How does a protein hold on to a surface that is both charged and greasy? The site here, on biphenyl 2,3-dioxygenase from Chloroflexota, consists mostly of loops in which arginines lie among leucines and valines. A binder has to cover the nonpolar side chains while leaving the charged ones with water or a suitable partner. Our binder is a nanobody, and every structure and binding effect described here comes from computation, with none measured at the bench.

Target sequence: MSNERVASASDIPVGEVRVVECGGRSLAVSNVDGELYAIDNRCTHDDGPLGEGKLRNGRVICPRHGAAFDAKTGRVLSLPAVRNVQAFRVTVDGDDVFIDCEAAS

Starting nanobody: QVQLQESGGGLVQAGGSLRLSCAASGTTLRIIYMGWYRQAPGKEREFVAAIFDDGDTNYADSVKGRFTISRDNAKNTVYLQMNSLKPEDTAVYYCAVLADGPGRPYGIAYWGQGTQVTVSS

Folding the sequences together gives this model.
Amino acid sequence: MSNERVASASDIPVGEVRVVECGGRSLAVSNVDGELYAIDNRCTHDDGPLGEGKLRNGRVICPRHGAAFDAKTGRVLSLPAVRNVQAFRVTVDGDDVFIDCEAAS
Amino acid sequence: QVQLQESGGGLVQAGGSLRLSCAASGTTLRIIYMGWYRQAPGKEREFVAAIFDDGDTNYADSVKGRFTISRDNAKNTVYLQMNSLKPEDTAVYYCAVLADGPGRPYGIAYWGQGTQVTVSS
Repeated sequence: MSNERVASASDIPVGEVRVVECGGRSLAVSNVDGELYAIDNRCTHDDGPLGEGKLRNGRVICPRHGAAFDAKTGRVLSLPAVRNVQAFRVTVDGDDVFIDCEAAS
Repeated sequence: QVQLQESGGGLVQAGGSLRLSCAASGTTLRIIYMGWYRQAPGKEREFVAAIFDDGDTNYADSVKGRFTISRDNAKNTVYLQMNSLKPEDTAVYYCAVLADGPGRPYGIAYWGQGTQVTVSS
């Protein structure tokens, strides 16, 4: 497993989602009630950038056509998407956010 | 296989109301999303409203304040109460559901056959 420091935790406020880069991947990192979770940034409907969307009630909502995904698990929660996105393990040490970017689906 | 039974469409005068319903049956999978889309002649199908299995809702801006979506999870049935109807609401309305289950890599989408809503001046 390969953990990469990808962000400062303070840059990802509660209730928000941000794009981070990790091992050449673009990921969407969400702060759900003080805990950070990471999923692939690419919406399975249209490759839309999930981390530029919204976090609402634990769902990351794609900014293009509104497909929703579980912020913690990457499971698809709404049309028009039908496929899950991959989730990644997040570790926080102080203000440092680390992600295992080689975790596969 | 899932069957979607839509009802409630028809002809109504502007300012009137209709209530659409859609019952989903024939699946052992969990229905995690139920919603309505519509398509007017010569236009693309557009989102109207949706409700998640936890009761959270989402509406298109053009229907907010006039339409209300609700669901009865025991019956796997979604309802769309349409008030203050306008001629521009005229369309075929389609019920759509997303079903899923543990360990599956994707959800399964089901679409109804559509019900006509016509709003006359």

Numbering runs sequentially along each chain and follows no antibody scheme. Residues belong to the nanobody unless marked as the target's.

At the start, I32 and Y33 in CDR1, F52 in CDR2, L98 in CDR3 and framework W111 gather around the target stretch from V76 to L79. Aspartates in CDR2 meet target R56 and R59, while CDR3 also reaches target R75 and V82 to N84. Each candidate is made from, and compared with, the best design so far, called the reference.

We begin with F52Y+D56Q+Y106I. F52 rests against target R59, A68, L77 and S78, and Y106 against target R83. D56 forms salt bridges with target R56 and R59 and a hydrogen bond with target N57. The combination is expected to hurt, so the reference stays. Y52 and I106 keep the same partners, but Q56 merely lies against target N57, and the backbone of T57 loses a hydrogen bond to target R56. Lost charge pairing is a plausible cause, though no edit is isolated.

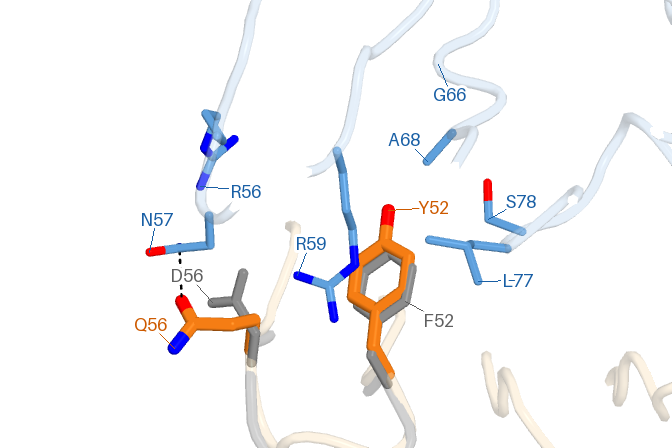
F52Y and D56Q near target R56, N57, R59, A68, L77 and S78, with old side chains gray, new ones orange and target residues blue. The close-ups each come from a single predicted structure, whose polar contacts are dashed; only those that persist from model to model count as bonds in the text.

D100E+R104N+A109I lies within CDR3. D100 makes a salt bridge with target R75, the backbone of R104 hydrogen-bonds to that same arginine, and A109 grazes target L79 and V82. These edits are expected to hurt badly and are dropped. The complex cannot be modelled reliably, which leaves no new contacts to read. A longer acid might misplace the charge, or isoleucine might crowd its neighbours.

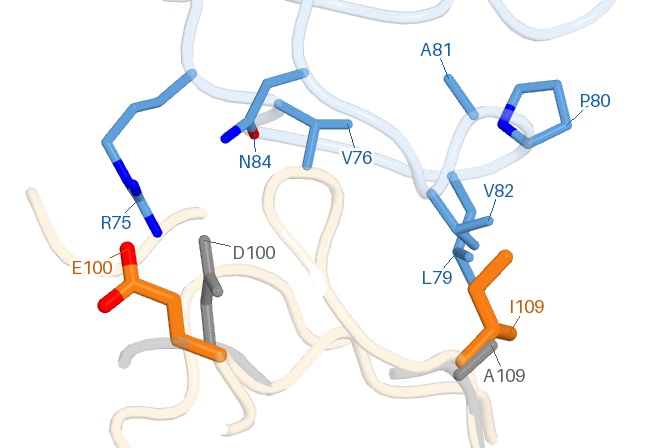
A109I and D100E overlaid on the reference pose, near target R75, L79 and V82.

G107D replaces a glycine whose backbone hydrogen-bonds to the backbone of target V82. This edit alone is expected to hurt greatly, and it is discarded. No dependable binding arrangement emerges. Where two backbones come so close, aspartate may be forced to shed water beside nonpolar groups, a cost that arginines elsewhere on the site need not repay.

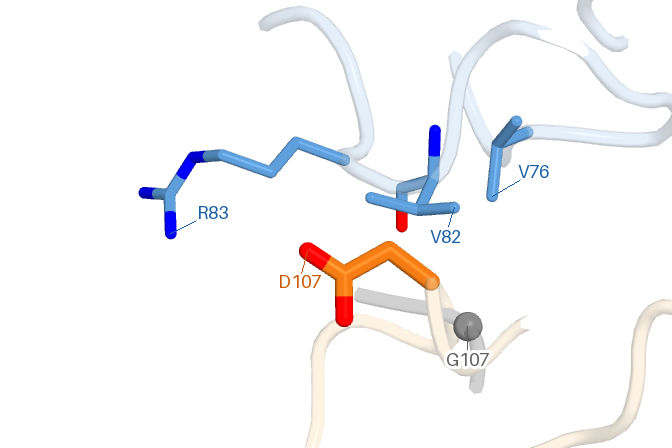
G107D overlaid on the reference pose, with target V76, V82 and R83.

Next comes L98K, at a leucine nestled against target V76, L77, S78 and L79. It is expected to hurt severely, leaving the reference in place. The candidate's position on the target is uncertain. Lysine has a long hydrocarbon stem, but its charged tip probably suits neither this largely nonpolar patch nor the arginine-rich surroundings.

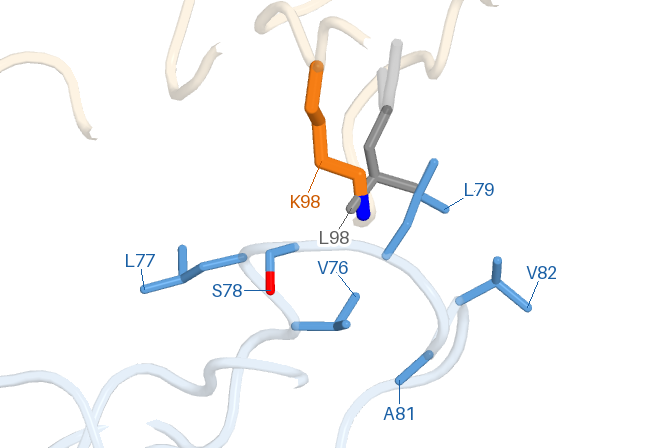
L98K beside target V76, L77, S78, L79, A81 and V82.

F52Q exchanges the ring that spans target R59, A68, L77 and S78 for an amide. The swap is expected to hurt a great deal and is not kept. There is no trustworthy model of its contacts. A flat ring can cover both a leucine and the flank of an arginine, and flexible, polar glutamine likely does that job poorly.

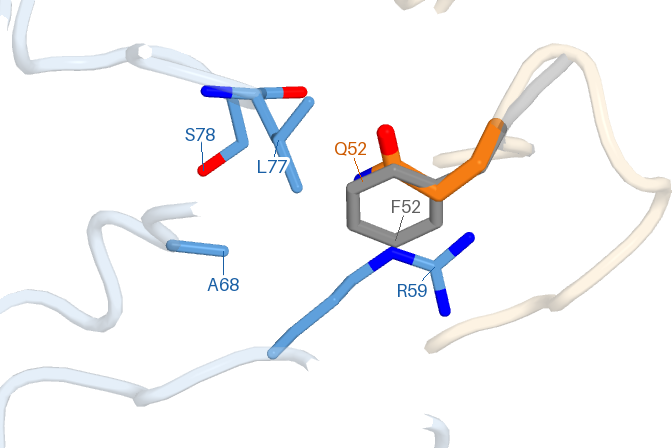
F52Q overlaid on the reference pose, with target R59, A68, L77 and S78.

In G101W, the old residue is a CDR3 glycine that hydrogen-bonds through its backbone to target R75. Tryptophan is expected to help, and this candidate becomes the reference. W101 keeps the backbone bond and gains no partner, so the contacts do not explain the benefit. One possibility is that replacing glycine narrows the range of shapes the loop can take.

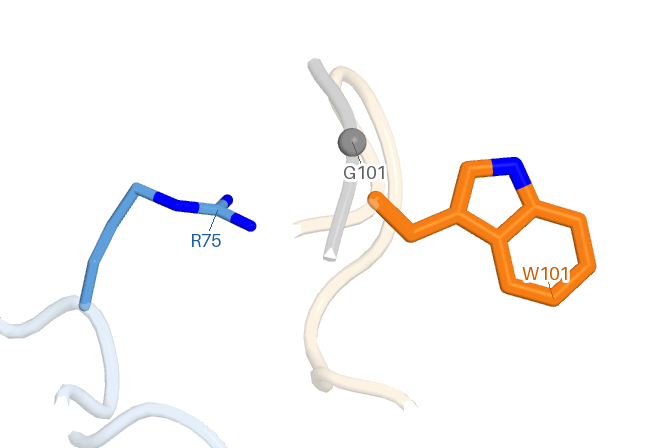
G101W beside target R75.

L98Y+Y106F alters the leucine lying along target V76 to L79 and the tyrosine against target R83. Together they are expected to hurt strongly, and neither is retained. The nanobody cannot be placed with confidence. Tyrosine may be too bulky at 98, although the loss of the hydroxyl at 106 could also matter.

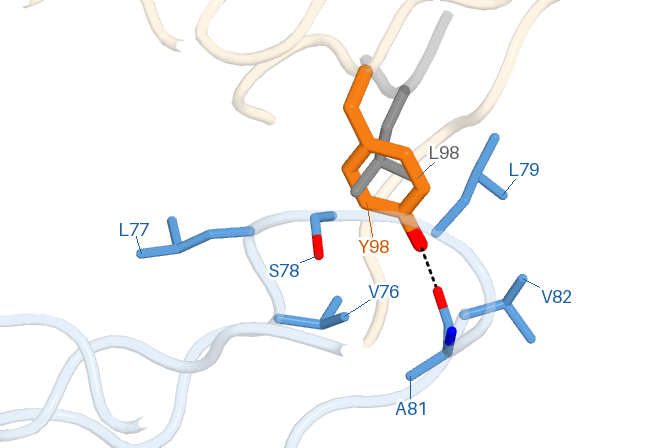
L98Y near target V76, L77, S78, L79, A81 and V82.

R104S+G107A involves residues that bind through their backbones, R104 to target R75 and G107 to target V82. The pair is expected to make little difference, so the reference stands. Both bonds survive and the S104 backbone also reaches target N84, but L98 loses touch with target V76 and W101 loses its bond to target R75. Gains and losses may roughly cancel. Notice that a backbone bond can outlast a change of side chain.

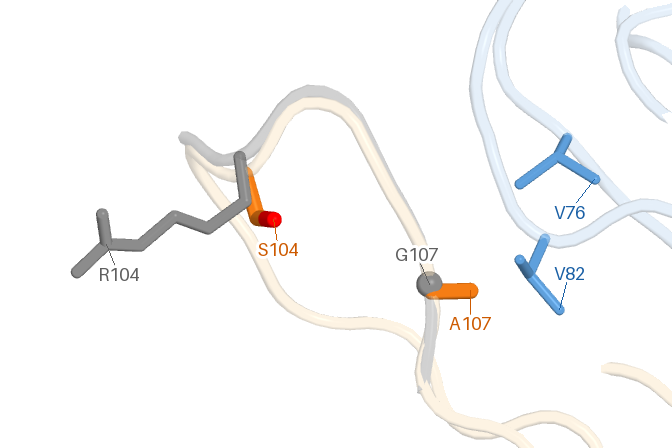
R104S and G107A, with target V76 and V82.

Consider Y33W+D54S+Y106W. Y33 sits against target S78 and L79, D54 forms a salt bridge with target R59, and Y106 leans on target R83. This set is expected to hurt heavily and is set aside. With no reliable complex to inspect, we cannot separate the removal of an acid from the introduction of larger rings.

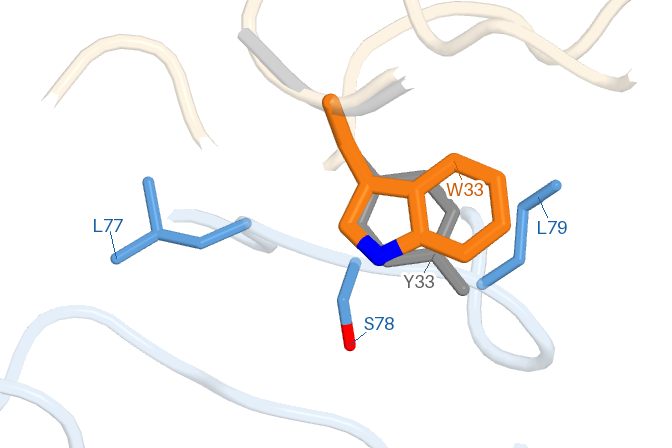
Y33W overlaid on the reference pose, with target L77, S78 and L79.

W101P+G107A revisits the positions whose backbones bond to target R75 and V82, respectively. It is expected to help, and both edits enter the reference. P101 only brushes target R75, which now bonds to the backbone of Y106. A107 keeps its bond to target V82, while L98 gives up target V76 and L77. Proline and alanine both restrict backbone motion more than the residues they replace, so the loop may pay less to adopt its bound shape. Neither edit can claim the benefit alone.

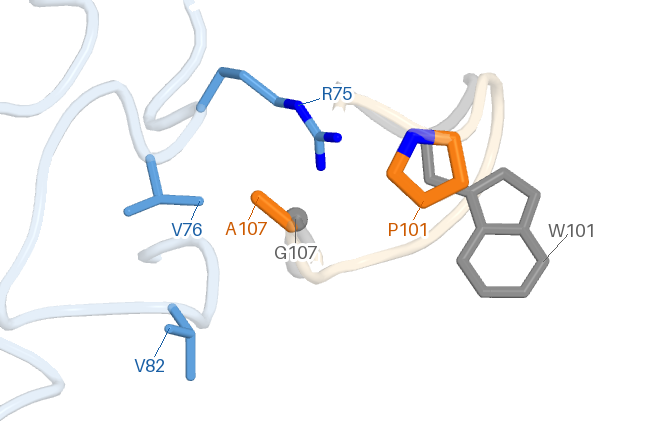
W101P and G107A near target R75, V76 and V82.

With D56E+D100N+P105K, the edits fall on the acid engaging target R56, N57 and R59, the acid paired with target R75, and a proline bonded backbone to backbone with target N84. They are expected to hurt sharply, and the reference is unchanged. The bound geometry is unresolved. Removing an acid and adding a lysine makes the nanobody more positive, which may be unwelcome among so many arginines.

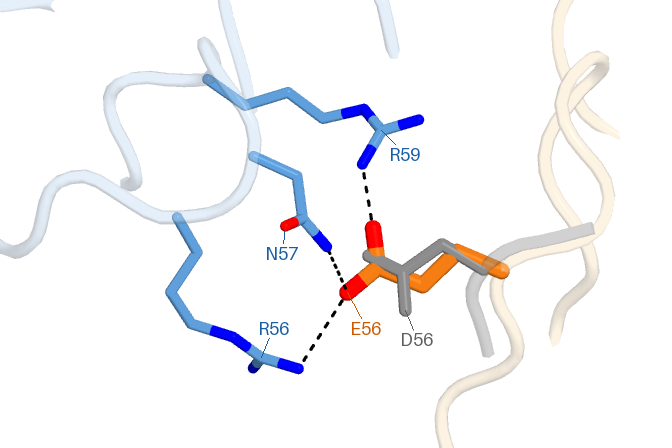
D56E beside target R56, N57 and R59.

P105V changes only the proline whose backbone pairs with that of target N84. Valine is expected to hurt, so proline stays. The hydrogen bond persists, and the contacts offer no explanation. Perhaps the proline ring holds this part of CDR3 in a useful bend.

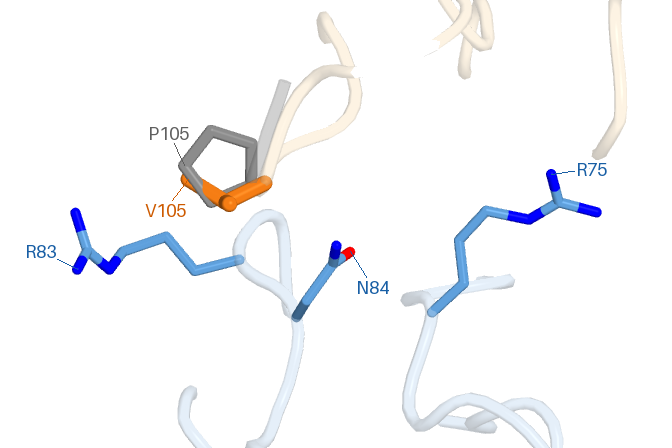
P105V with target R75, R83 and N84.

In L98I+R104T, the old leucine covers target S78 and L79, and the old arginine lends its backbone to target R75. The edits are expected to hurt greatly and go no further. No credible placement is found. Both new residues branch right next to the backbone, which could disturb local packing or loop shape. Having the same atoms as leucine does not guarantee that isoleucine fits the same space.

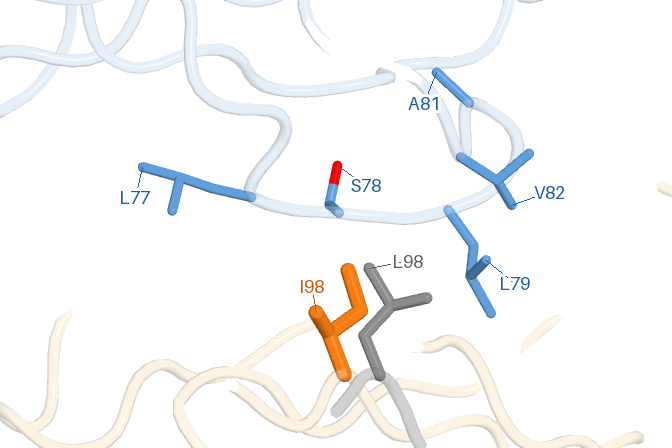
L98I near target L77, S78, L79, A81 and V82.

Y33F+L98A+Y106F trims Y33 and L98, both in contact with target S78 and L79, and Y106, which lies on target R83 and bonds through its backbone to target R75. The trimming is expected to hurt severely and is not adopted. The model is too uncertain to assign contacts. Alanine could leave a gap at 98, but the missing hydroxyls may contribute too.

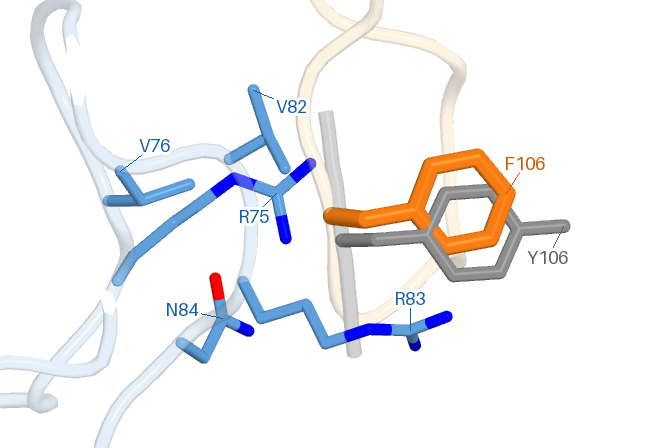
Y106F with target R75, V76, V82, R83 and N84.

Now take D56Q+D100W+R104E. D56 has salt bridges to target R56 and R59 and a hydrogen bond to target N57, while target R75 is held by the D100 side chain and the R104 backbone. This combination is expected to hurt badly, so the reference holds. Q56 still touches and hydrogen-bonds to target N57. W100 lies against target R75 and L77 and bonds to the backbone of target V76, and E104 keeps its backbone bond. However, the salt bridges from 56 and 100 are gone, as is the bond from Y106 to target R75. The added packing probably fails to make up for those losses.

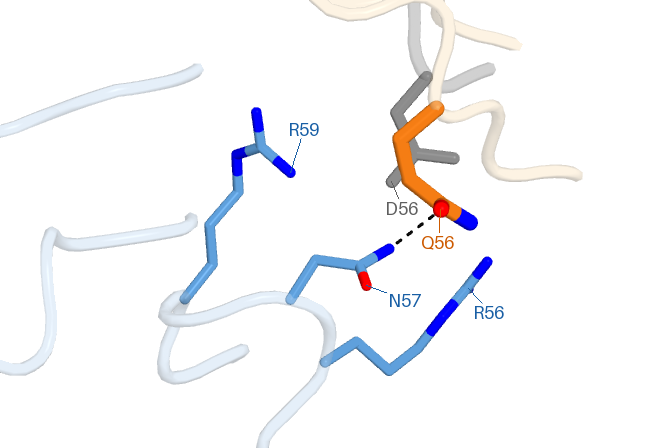
D56Q beside target R56, N57 and R59.

R104E on its own reverses the charge of a residue that meets target R75 through its backbone. It is expected to be about neutral and is not carried forward. The bond remains, suggesting that this side chain has little direct role. By inference, the preceding candidate's trouble lies mainly with D56Q, D100W or both.

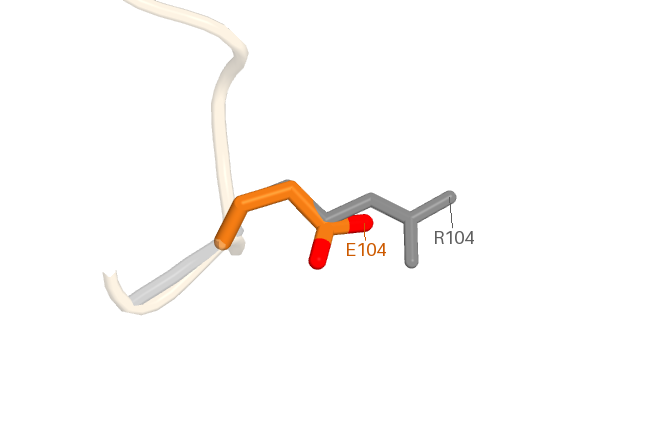
R104E, with no target residue near enough to be drawn.

Y33K+F52Y acts on the ring beside target S78 and L79 and the ring beside target R59, A68, L77 and S78. The pair is expected to hurt a great deal, and the reference remains. No convincing complex is obtained. Lysine at 33 is a reasonable suspect because it puts a charge next to a target leucine, but it is not tested alone.

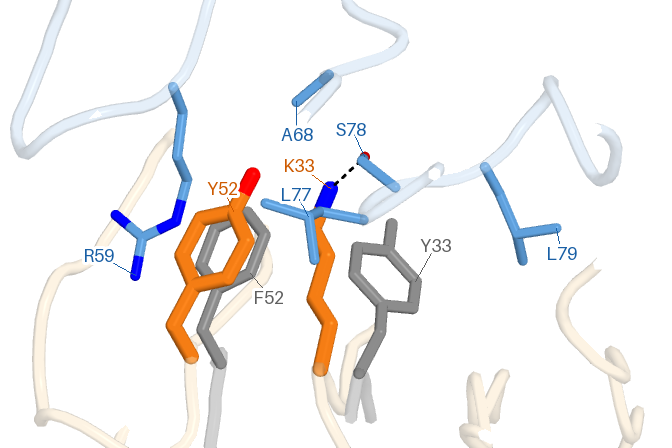
Y33K and F52Y near target R59, A68, L77, S78 and L79.

I32Y+L98W+A107L enlarges the isoleucine on target L77, the leucine on target S78 and L79, and the alanine whose backbone pairs with target V82. These edits are expected to hurt strongly and are left behind. How the candidate would sit on the target is unclear. Crowding is a likely reason, though it cannot be pinned to one position.

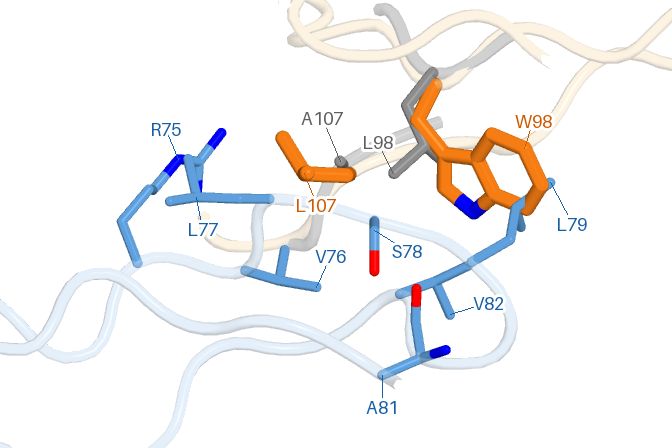
L98W and A107L overlaid on the reference pose, near target R75 to L79, A81 and V82.

In F52Y+R104E+A109P, F52 starts against target R59, A68, L77 and S78, the R104 backbone bonds to target R75, and A109 skims target L79 and V82. The combination is expected to help, making it the reference. Y52 and E104 preserve the earlier contacts, and P109 settles against target V82. Since R104E alone is about neutral, closer packing and a stiffer loop from proline are an attractive explanation, but Y52 or the edits acting together could also be responsible.

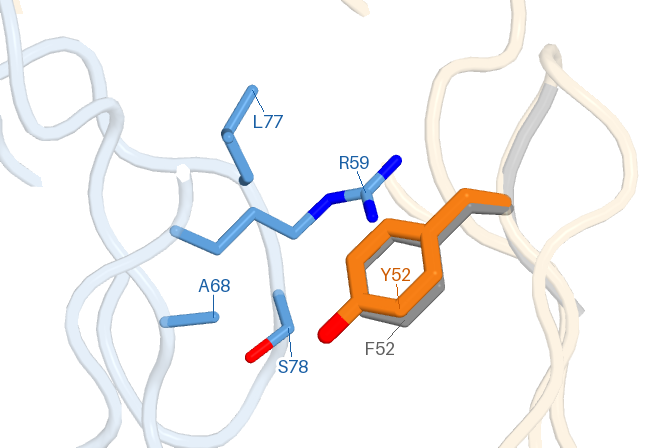
F52Y with target R59, A68, L77 and S78.

This is the best design overall. It carries F52Y+G101P+R104E+G107A+A109P, has a confidently modelled interface, and is predicted to be far better than the starting nanobody.

Final sequence: QVQLQESGGGLVQAGGSLRLSCAASGTTLRIIYMGWYRQAPGKEREFVAAIYDDGDTNYADSVKGRFTISRDNAKNTVYLQMNSLKPEDTAVYYCAVLADPPGEPYAIPYWGQGTQVTVSS

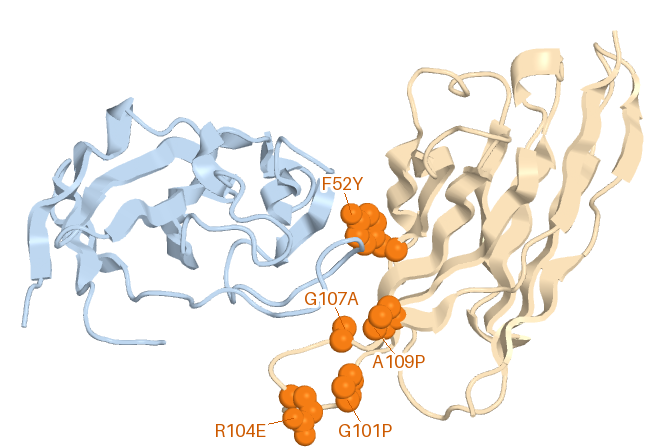
The whole final complex, with the target pale blue, the nanobody pale orange and side chains that differ from the start shown as orange spheres.

The predictions favor a closely fitted, uncharged cover for target L77, S78 and L79, supplied by I32, Y33, Y52, L98 and framework Y37. Position 52 appears to need a ring, either phenylalanine or tyrosine. Position 98 is best left as leucine: every candidate that changes it is expected to hurt greatly, although only lysine is tested alone.

Around that patch, they favor acids facing the target's arginines. In the final model, D54 and D56 pair with target R59, and D100 pairs with target R75. CDR3 adds backbone hydrogen bonds from positions 104 to 107 to target R75, V82 and N84, with Y106 resting on target R83. Here the favored residues are largely those that restrain a loop, namely proline at 101, 105 and 109 and a small alanine at 107, while 104 accepts either charge.

The predictions argue against charge at 98, aspartate at 107, glutamine at 52 and the replacement of P105. With less certainty, because those edits come in groups, they also discourage removing the interface aspartates or adding bulk at 32, 33 and 98.